Minibinder design against a MoaD/ThiS family protein

The starting design is a helical minibinder of 89 residues that rests its third and fourth helices on a MoaD/ThiS family protein from Chloroflexota. The structures and outcomes here are computed by prediction, not measured, and real binding may differ.

Target: MASGVAASGDEVCVMLVKVELLGDLGKSTEGGDKKVDIEVDEGITVGEVLERLGVTREQTWNAAMNGNLAYSTDIVTKDATLIVFPPIAGG

Starting binder: DDEEELIQEVMEVMQAMKQEYPEADELLEEIAEEIIEILSEEVTKMFKKLKDYTKDMDQEDIIKILKIFKKMLIKLIKKKKKKKKKKKQ

The predicted pose of the binder on its target:
Amino acid sequence: MASGVAASGDEVCVMLVKVELLGDLGKSTEGGDKKVDIEVDEGITVGEVLERLGVTREQTWNAAMNGNLAYSTDIVTKDATLIVFPPIAGG
Amino acid sequence: DDEEELIQEVMEVMQAMKQEYPEADELLEEIAEEIIEILSEEVTKMFKKLKDYTKDMDQEDIIKILKIFKKMLIKLIKKKKKKKKKKKQ
Repeated sequence: MASGVAASGDEVCVMLVKVELLGDLGKSTEGGDKKVDIEVDEGITVGEVLERLGVTREQTWNAAMNGNLAYSTDIVTKDATLIVFPPIAGG
Repeated sequence: DDEEELIQEVMEVMQAMKQEYPEADELLEEIAEEIIEILSEEVTKMFKKLKDYTKDMDQEDIIKILKIFKKMLIKLIKKKKKKKKKKKQ
């Protein structure tokens, strides 16, 4: 009999991330949505979130997390809002 | 020589974007001033790419991107001031 303890604050560390894809980047997602909410595990990077949405490394993009430029390797914070847009930095 | 060309390029990009996005007029002027304070080929290229990549976007989206870009410029100016202080000491 599971006493239900497995659900109580165990290793379940999911968070909701709001992603807004600017310009034509929304066409890369399934369904073509520009605003997407995604549930992810804590510790995920910006690049990994975008890969799940269909924005691959073959596309070039920049992202901002909570209004500040972020790298693909940056860890997504809890309740983050990601704004993704065409690349403005070539290097 | 190269600095005058960079300044001219920045002003041309700013004016072109002001024509397309009149609601961003003051923001673009502030951005251009910050880019000129940095005065680097790399930042000027970023501004030119920004103009090219945003030409078909809504003004609301453009303003969001410009604000993000401006925050980056302010950080670069602060980093440049730190390097100058370290070099002078």

On the binder's third helix, Met46, Leu50 and Tyr53 cover the target's tail from Pro86 to Ala89. Binder Met57, in the following loop, touches target Leu22, Gly23 and Pro86. The fourth helix lays Ile65, Ile68 and Met72 across a largely nonpolar patch including target Leu22, Ala64, Leu69 and Phe85, while its Asp61 and Lys64 form salt bridges with target Lys34 and Glu20, respectively. Every edit is to the binder, and each variant is compared with the parent sequence, the best design so far.

1. According to the prediction, Y53F/I68S makes the binder worse at holding the target. In the parent, Tyr53 lies against target Pro86 and Pro87, and Ile68 against target Ala64, Gly67, Leu69 and Phe85. The variant cannot be placed reliably. A small, polar serine probably covers that patch poorly, though the lost tyrosine hydroxyl may also matter.

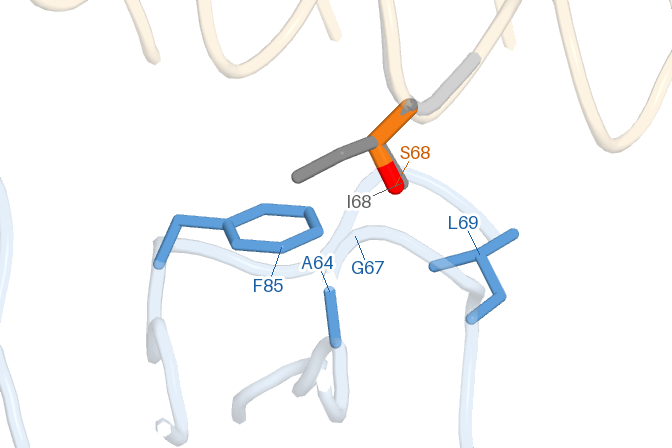
I68S laid onto the earlier design's pose near target Ala64, Gly67, Leu69 and Phe85, with the old side chain gray, the new one orange and target residues blue. These views use one predicted model apiece and draw its polar contacts as dashes; the text counts only contacts that most of the models share.

2. Predicted binding after K49R/K64R is weaker. Binder Lys49 only grazes the target's tail, whereas Lys64 pairs with target Glu20. Both edits keep the positive charge, yet the pose becomes uncertain. Arginine's broader tip may fit poorly beside Glu20, but neither edit is tested alone.

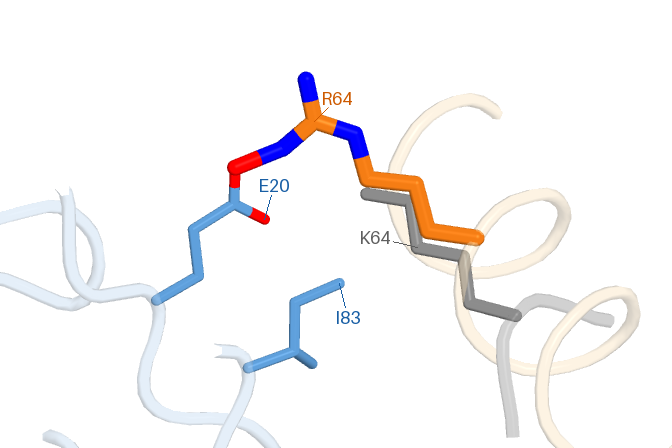
K64R with target Glu20 and Ile83.

3. The D61Y/F69L variant's modelled grip on the target is looser than before. Binder Asp61 touches target Leu22 and pairs with Lys34, while binder Phe69 contacts target Ile88. No dependable pose emerges. Tyrosine removes a like charge near target Glu20 but cannot keep the salt bridge, and leucine may fall short of Ile88.

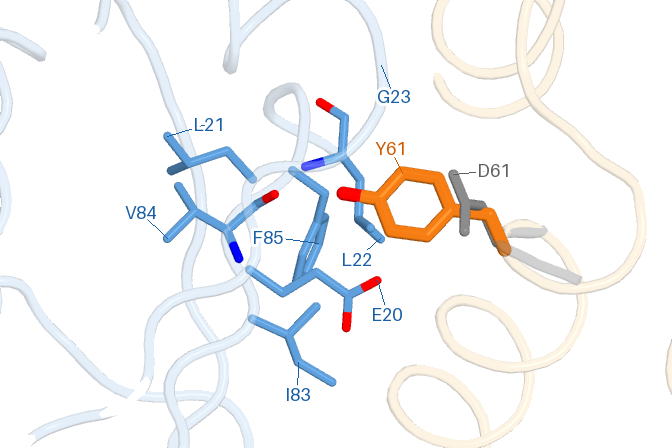
D61Y laid onto the earlier design's pose, with target Glu20 to Gly23 and Ile83 to Phe85.

4. With M57S/I68L, the binder is expected to bind more loosely, and its placement is unresolved. Serine is probably too short to span target Leu22, Gly23 and Pro86 as Met57 does. Leucine keeps position 68 nonpolar but branches farther from the backbone, which may spoil the fit against target Ala64 and Phe85.

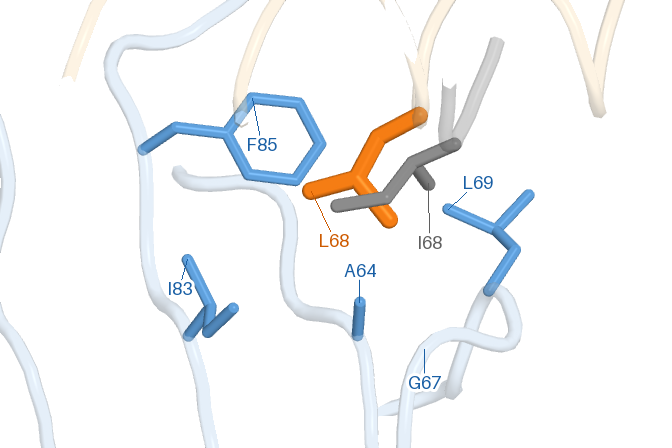
I68L with target Ala64, Gly67, Leu69, Ile83 and Phe85.

5. According to the prediction, I65F/I68S makes the binder far worse at holding the target. Both isoleucines touch target Phe85 in the parent, and Ile65 also meets target Leu22. The variant has no trustworthy pose. A bulky ring may crowd one site while serine leaves the other underfilled.

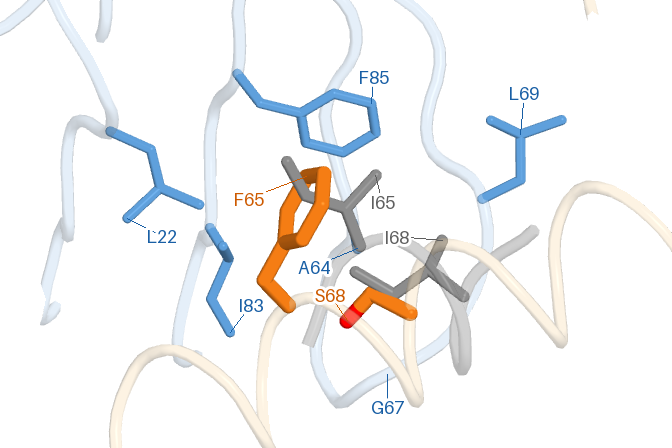
I68S and I65F with target Leu22, Ala64, Gly67, Leu69, Ile83 and Phe85.

6. Computed binding after I65P/I68L is much weaker, with no clear placement. The same two contacts with target Phe85 are at stake. Proline lacks the backbone NH needed for helical hydrogen bonding, so it may distort the binder's fourth helix as well as reduce packing on target Leu22.

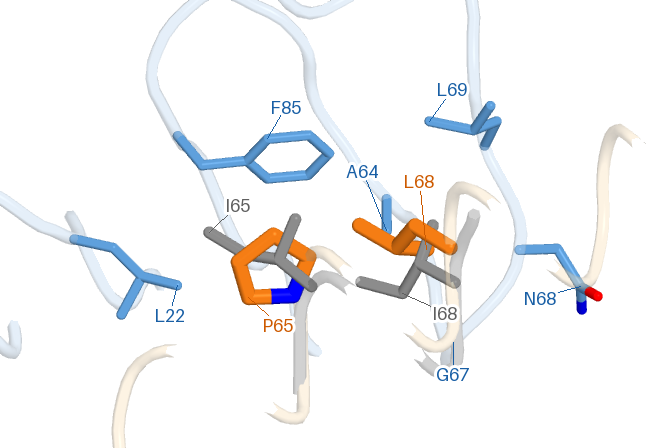
I68L and I65P laid onto the earlier design's pose, with target Leu22, Ala64, Gly67 to Leu69 and Phe85.

7. The K49F/I68L variant's predicted grip is looser than before, and its position on the target is uncertain. Phenylalanine replaces a charged binder residue that only brushes target Pro87 to Gly90. Leucine at 68 has now fared poorly with several different partners, casting suspicion on its shape without isolating it.

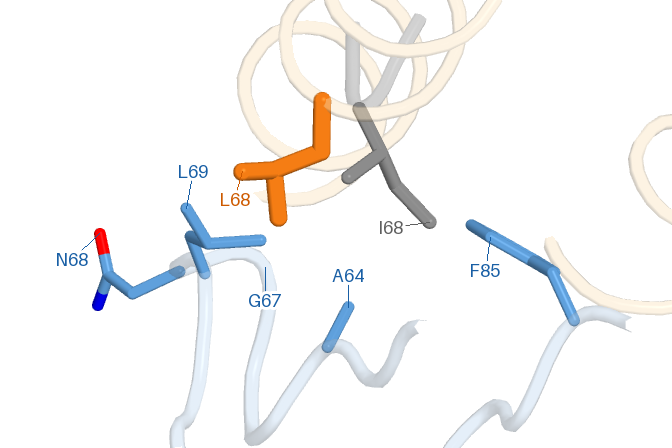
I68L with target Ala64, Gly67, Asn68, Leu69 and Phe85.

8. With Y53F/I65F, the binder is modelled as binding more loosely, without a settled pose. Position 53 keeps a ring to offer the target's prolines but loses its hydroxyl. Position 65 gains a ring that may be too large beside target Leu22 and Phe85. Either edit could be responsible.

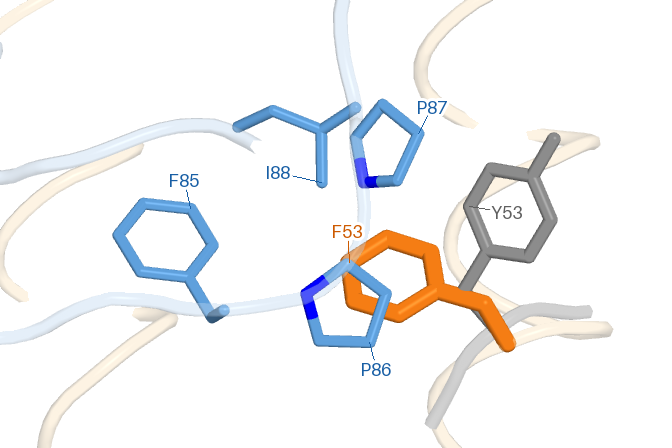
Y53F laid onto the earlier design's pose, with target Phe85 to Ile88.

9. According to the prediction, A24L/Y53L makes the binder better at holding the target. Leu53 keeps the contact with target Pro86 but gives up Pro87, and binder Lys49 now packs against target Ile88. The smaller side chain may let the tail settle differently. Loop position 24 has no lasting target contact before or after, but could act through the binder's fold. Both edits enter the parent sequence.

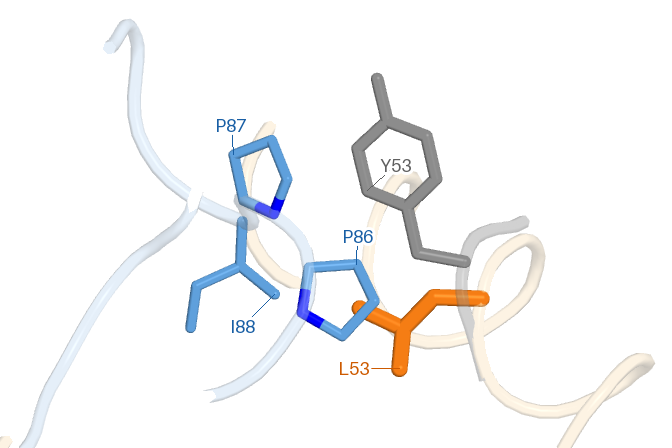
Y53L with target Pro86, Pro87 and Ile88.

10. Predicted binding after D61E/K64Y is much weaker, and the pose is unreliable. In the parent, binder Asp61 pairs with target Lys34, and Lys64 pairs with target Glu20 despite lying near target Lys35. Tyrosine cannot form that salt bridge, and the longer glutamate may misplace the other or approach Glu20 too closely.

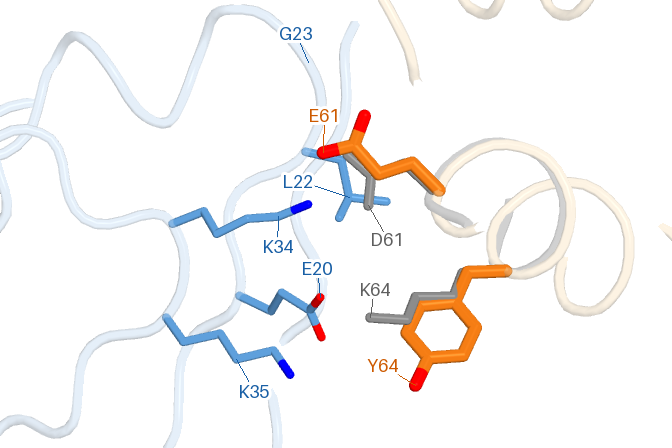
K64Y and D61E laid onto the earlier design's pose, with target Glu20, Leu22, Gly23, Lys34 and Lys35.

11. The L50Q/K71E variant's computed grip is far looser than before, and it cannot be positioned with confidence. Binder Leu50 rests on target Ile88, and Lys71 on target Asn68. Polar glutamine is probably a poor partner for isoleucine, while glutamate's negative charge may sit badly near the target loop's backbone carbonyls.

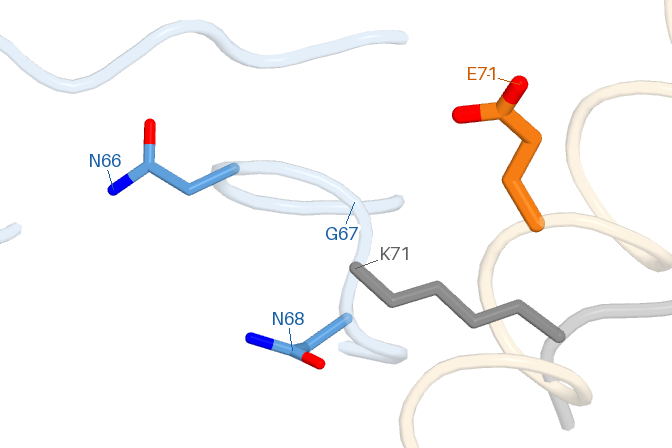
K71E with target Asn66, Gly67 and Asn68.

12. With Y21F/K71N, the binder is predicted to bind more tightly. Asn71 trades lysine's packing on target Asn68 for a hydrogen bond to the backbone of target Gly67, so a short, neutral amide seems to suit this loop. Binder position 21 makes no steady target contact either way, and its share of the gain is unknown. Both edits are carried forward.

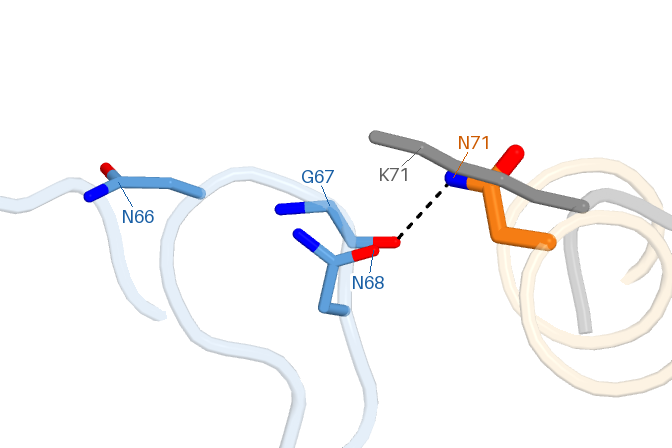
K71N with target Asn66, Gly67 and Asn68.

13. According to the prediction, M46K/L50I leaves the binder about as good at holding the target. Lys46 loses methionine's contact with target Ala89 but still touches Ile88, plausibly through its nonpolar stem. Ile50 meets target Ile88 just as leucine does. The parent sequence is unchanged.

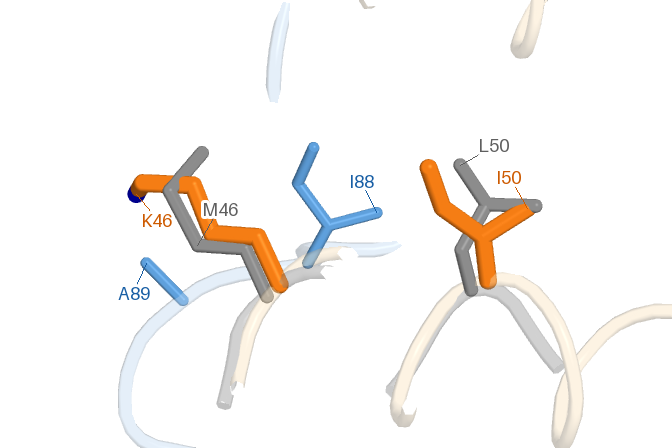
M46K and L50I with target Ile88 and Ala89.

14. Modelled binding after D1P/K49R is stronger. Arg49 keeps lysine's packing on target Ile88 but lacks its hydrogen bond to the Gly90 backbone, and binder position 1 has no steady target contact, so the contacts do not explain the gain. Both edits are kept. K49R also appears in variant 2, suggesting that K64R or the earlier parent accounts for that loss.

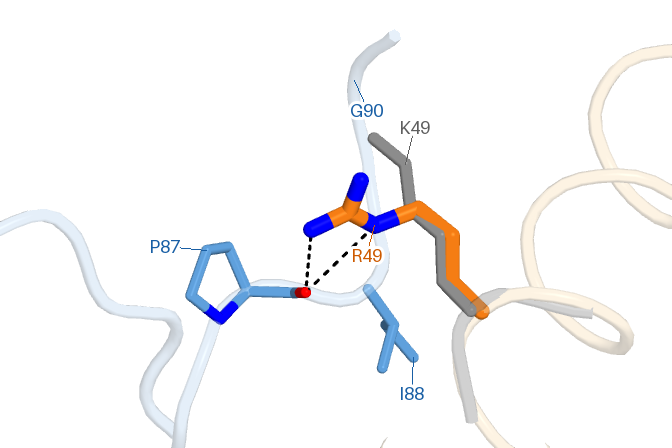
K49R with target Pro87, Ile88 and Gly90.

15. The R49I/I68V variant's expected grip is looser than before. Ile49 still touches target Ile88, but has no charge or side-chain hydrogen-bond donor. Val68 retains target Ala64, Gly67, Leu69 and Phe85 yet misses Ile83, which the parent's Ile68 reaches. Isoleucine's extra carbon may matter here, although the effect at 49 cannot be separated out.

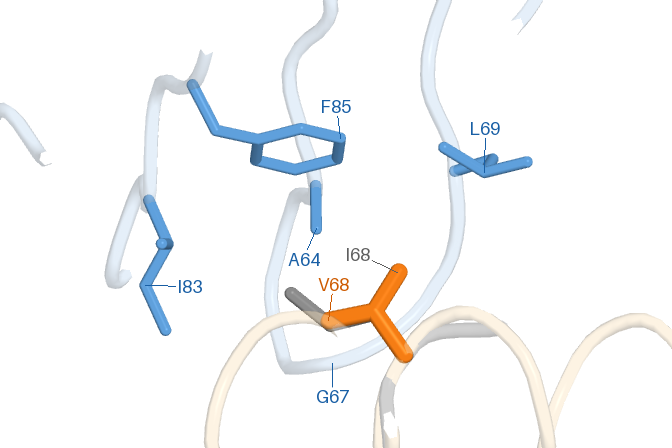
I68V with target Ala64, Gly67, Leu69, Ile83 and Phe85.

16. With L50I/K81L, the binder is predicted to bind more tightly. Position 50 stays against target Ile88, and position 81 forms no lasting target contact, so no new contact at either site accounts for the gain. Leu81 might steady the lysine-rich end of the fourth helix, but it is not tested alone. Both edits join the parent sequence.

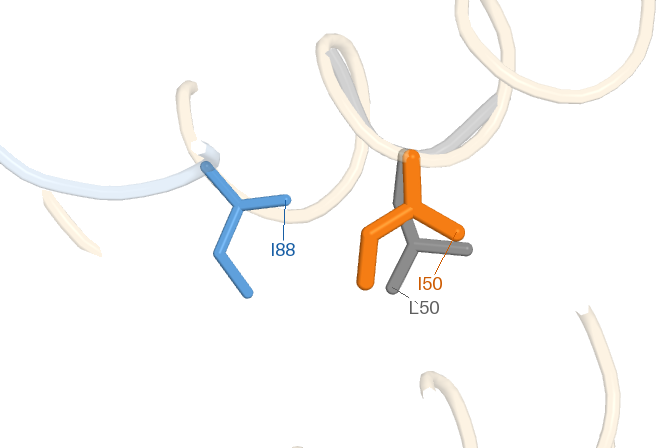
L50I with target Ile88.

17. According to the prediction, K51R/K75N makes the binder about equally good at holding the target. Neither residue at binder position 51 engages the target steadily. Asn75 only skims target Asn68, to which Lys75 makes a hydrogen bond, suggesting that this bond is dispensable. Neither edit is kept.

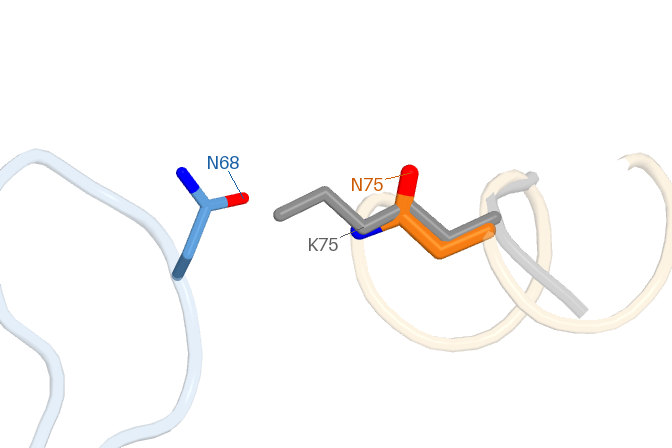
K75N with target Asn68.

The best design is variant 16, which carries D1P/Y21F/A24L/K49R/L50I/Y53L/K71N/K81L. It has a confidently modelled interface and is predicted to bind far better than the start. In this complex, binder Arg49 also makes a hydrogen bond to the backbone of target Pro87.

Final binder: PDEEELIQEVMEVMQAMKQEFPELDELLEEIAEEIIEILSEEVTKMFKRIKDLTKDMDQEDIIKILKIFKNMLIKLIKKKLKKKKKKKQ

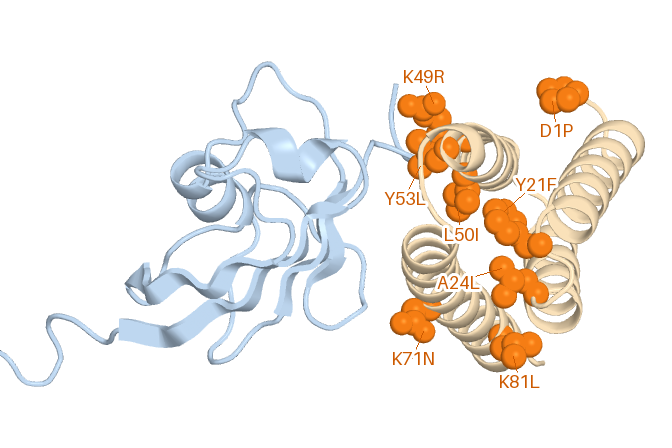
The whole final complex, with the target pale blue, the binder pale orange and side chains that differ from the start as orange spheres.

The predictions favor a closely fitted nonpolar center. Binder Ile65 and Ile68 cover target Leu22, Ala64, Leu69, Ile83 and Phe85, flanked by Met57 and Met72. Along the target's tail, they favor aliphatic side chains: leucine at binder position 53 against Pro86, and isoleucine or leucine at 50 against Ile88. Nearby, long side chains suit binder positions 46 (methionine, with lysine tolerated) and 49 (arginine or lysine). At the polar rim, they favor binder Asp61 and Lys64 opposite target Lys34 and Glu20, and a neutral amide at 71 for the backbone of target Gly67.

The changes to avoid, on these predictions, are a ring or proline at binder position 65, serine, leucine or valine at 68, and replacement of Asp61 or Lys64. Variants with serine at 57, leucine at 69, phenylalanine at 53, phenylalanine or isoleucine at 49, or glutamine at 50 with glutamate at 71 also fare worse. Because all edits come in pairs, each preference for a single position remains an inference.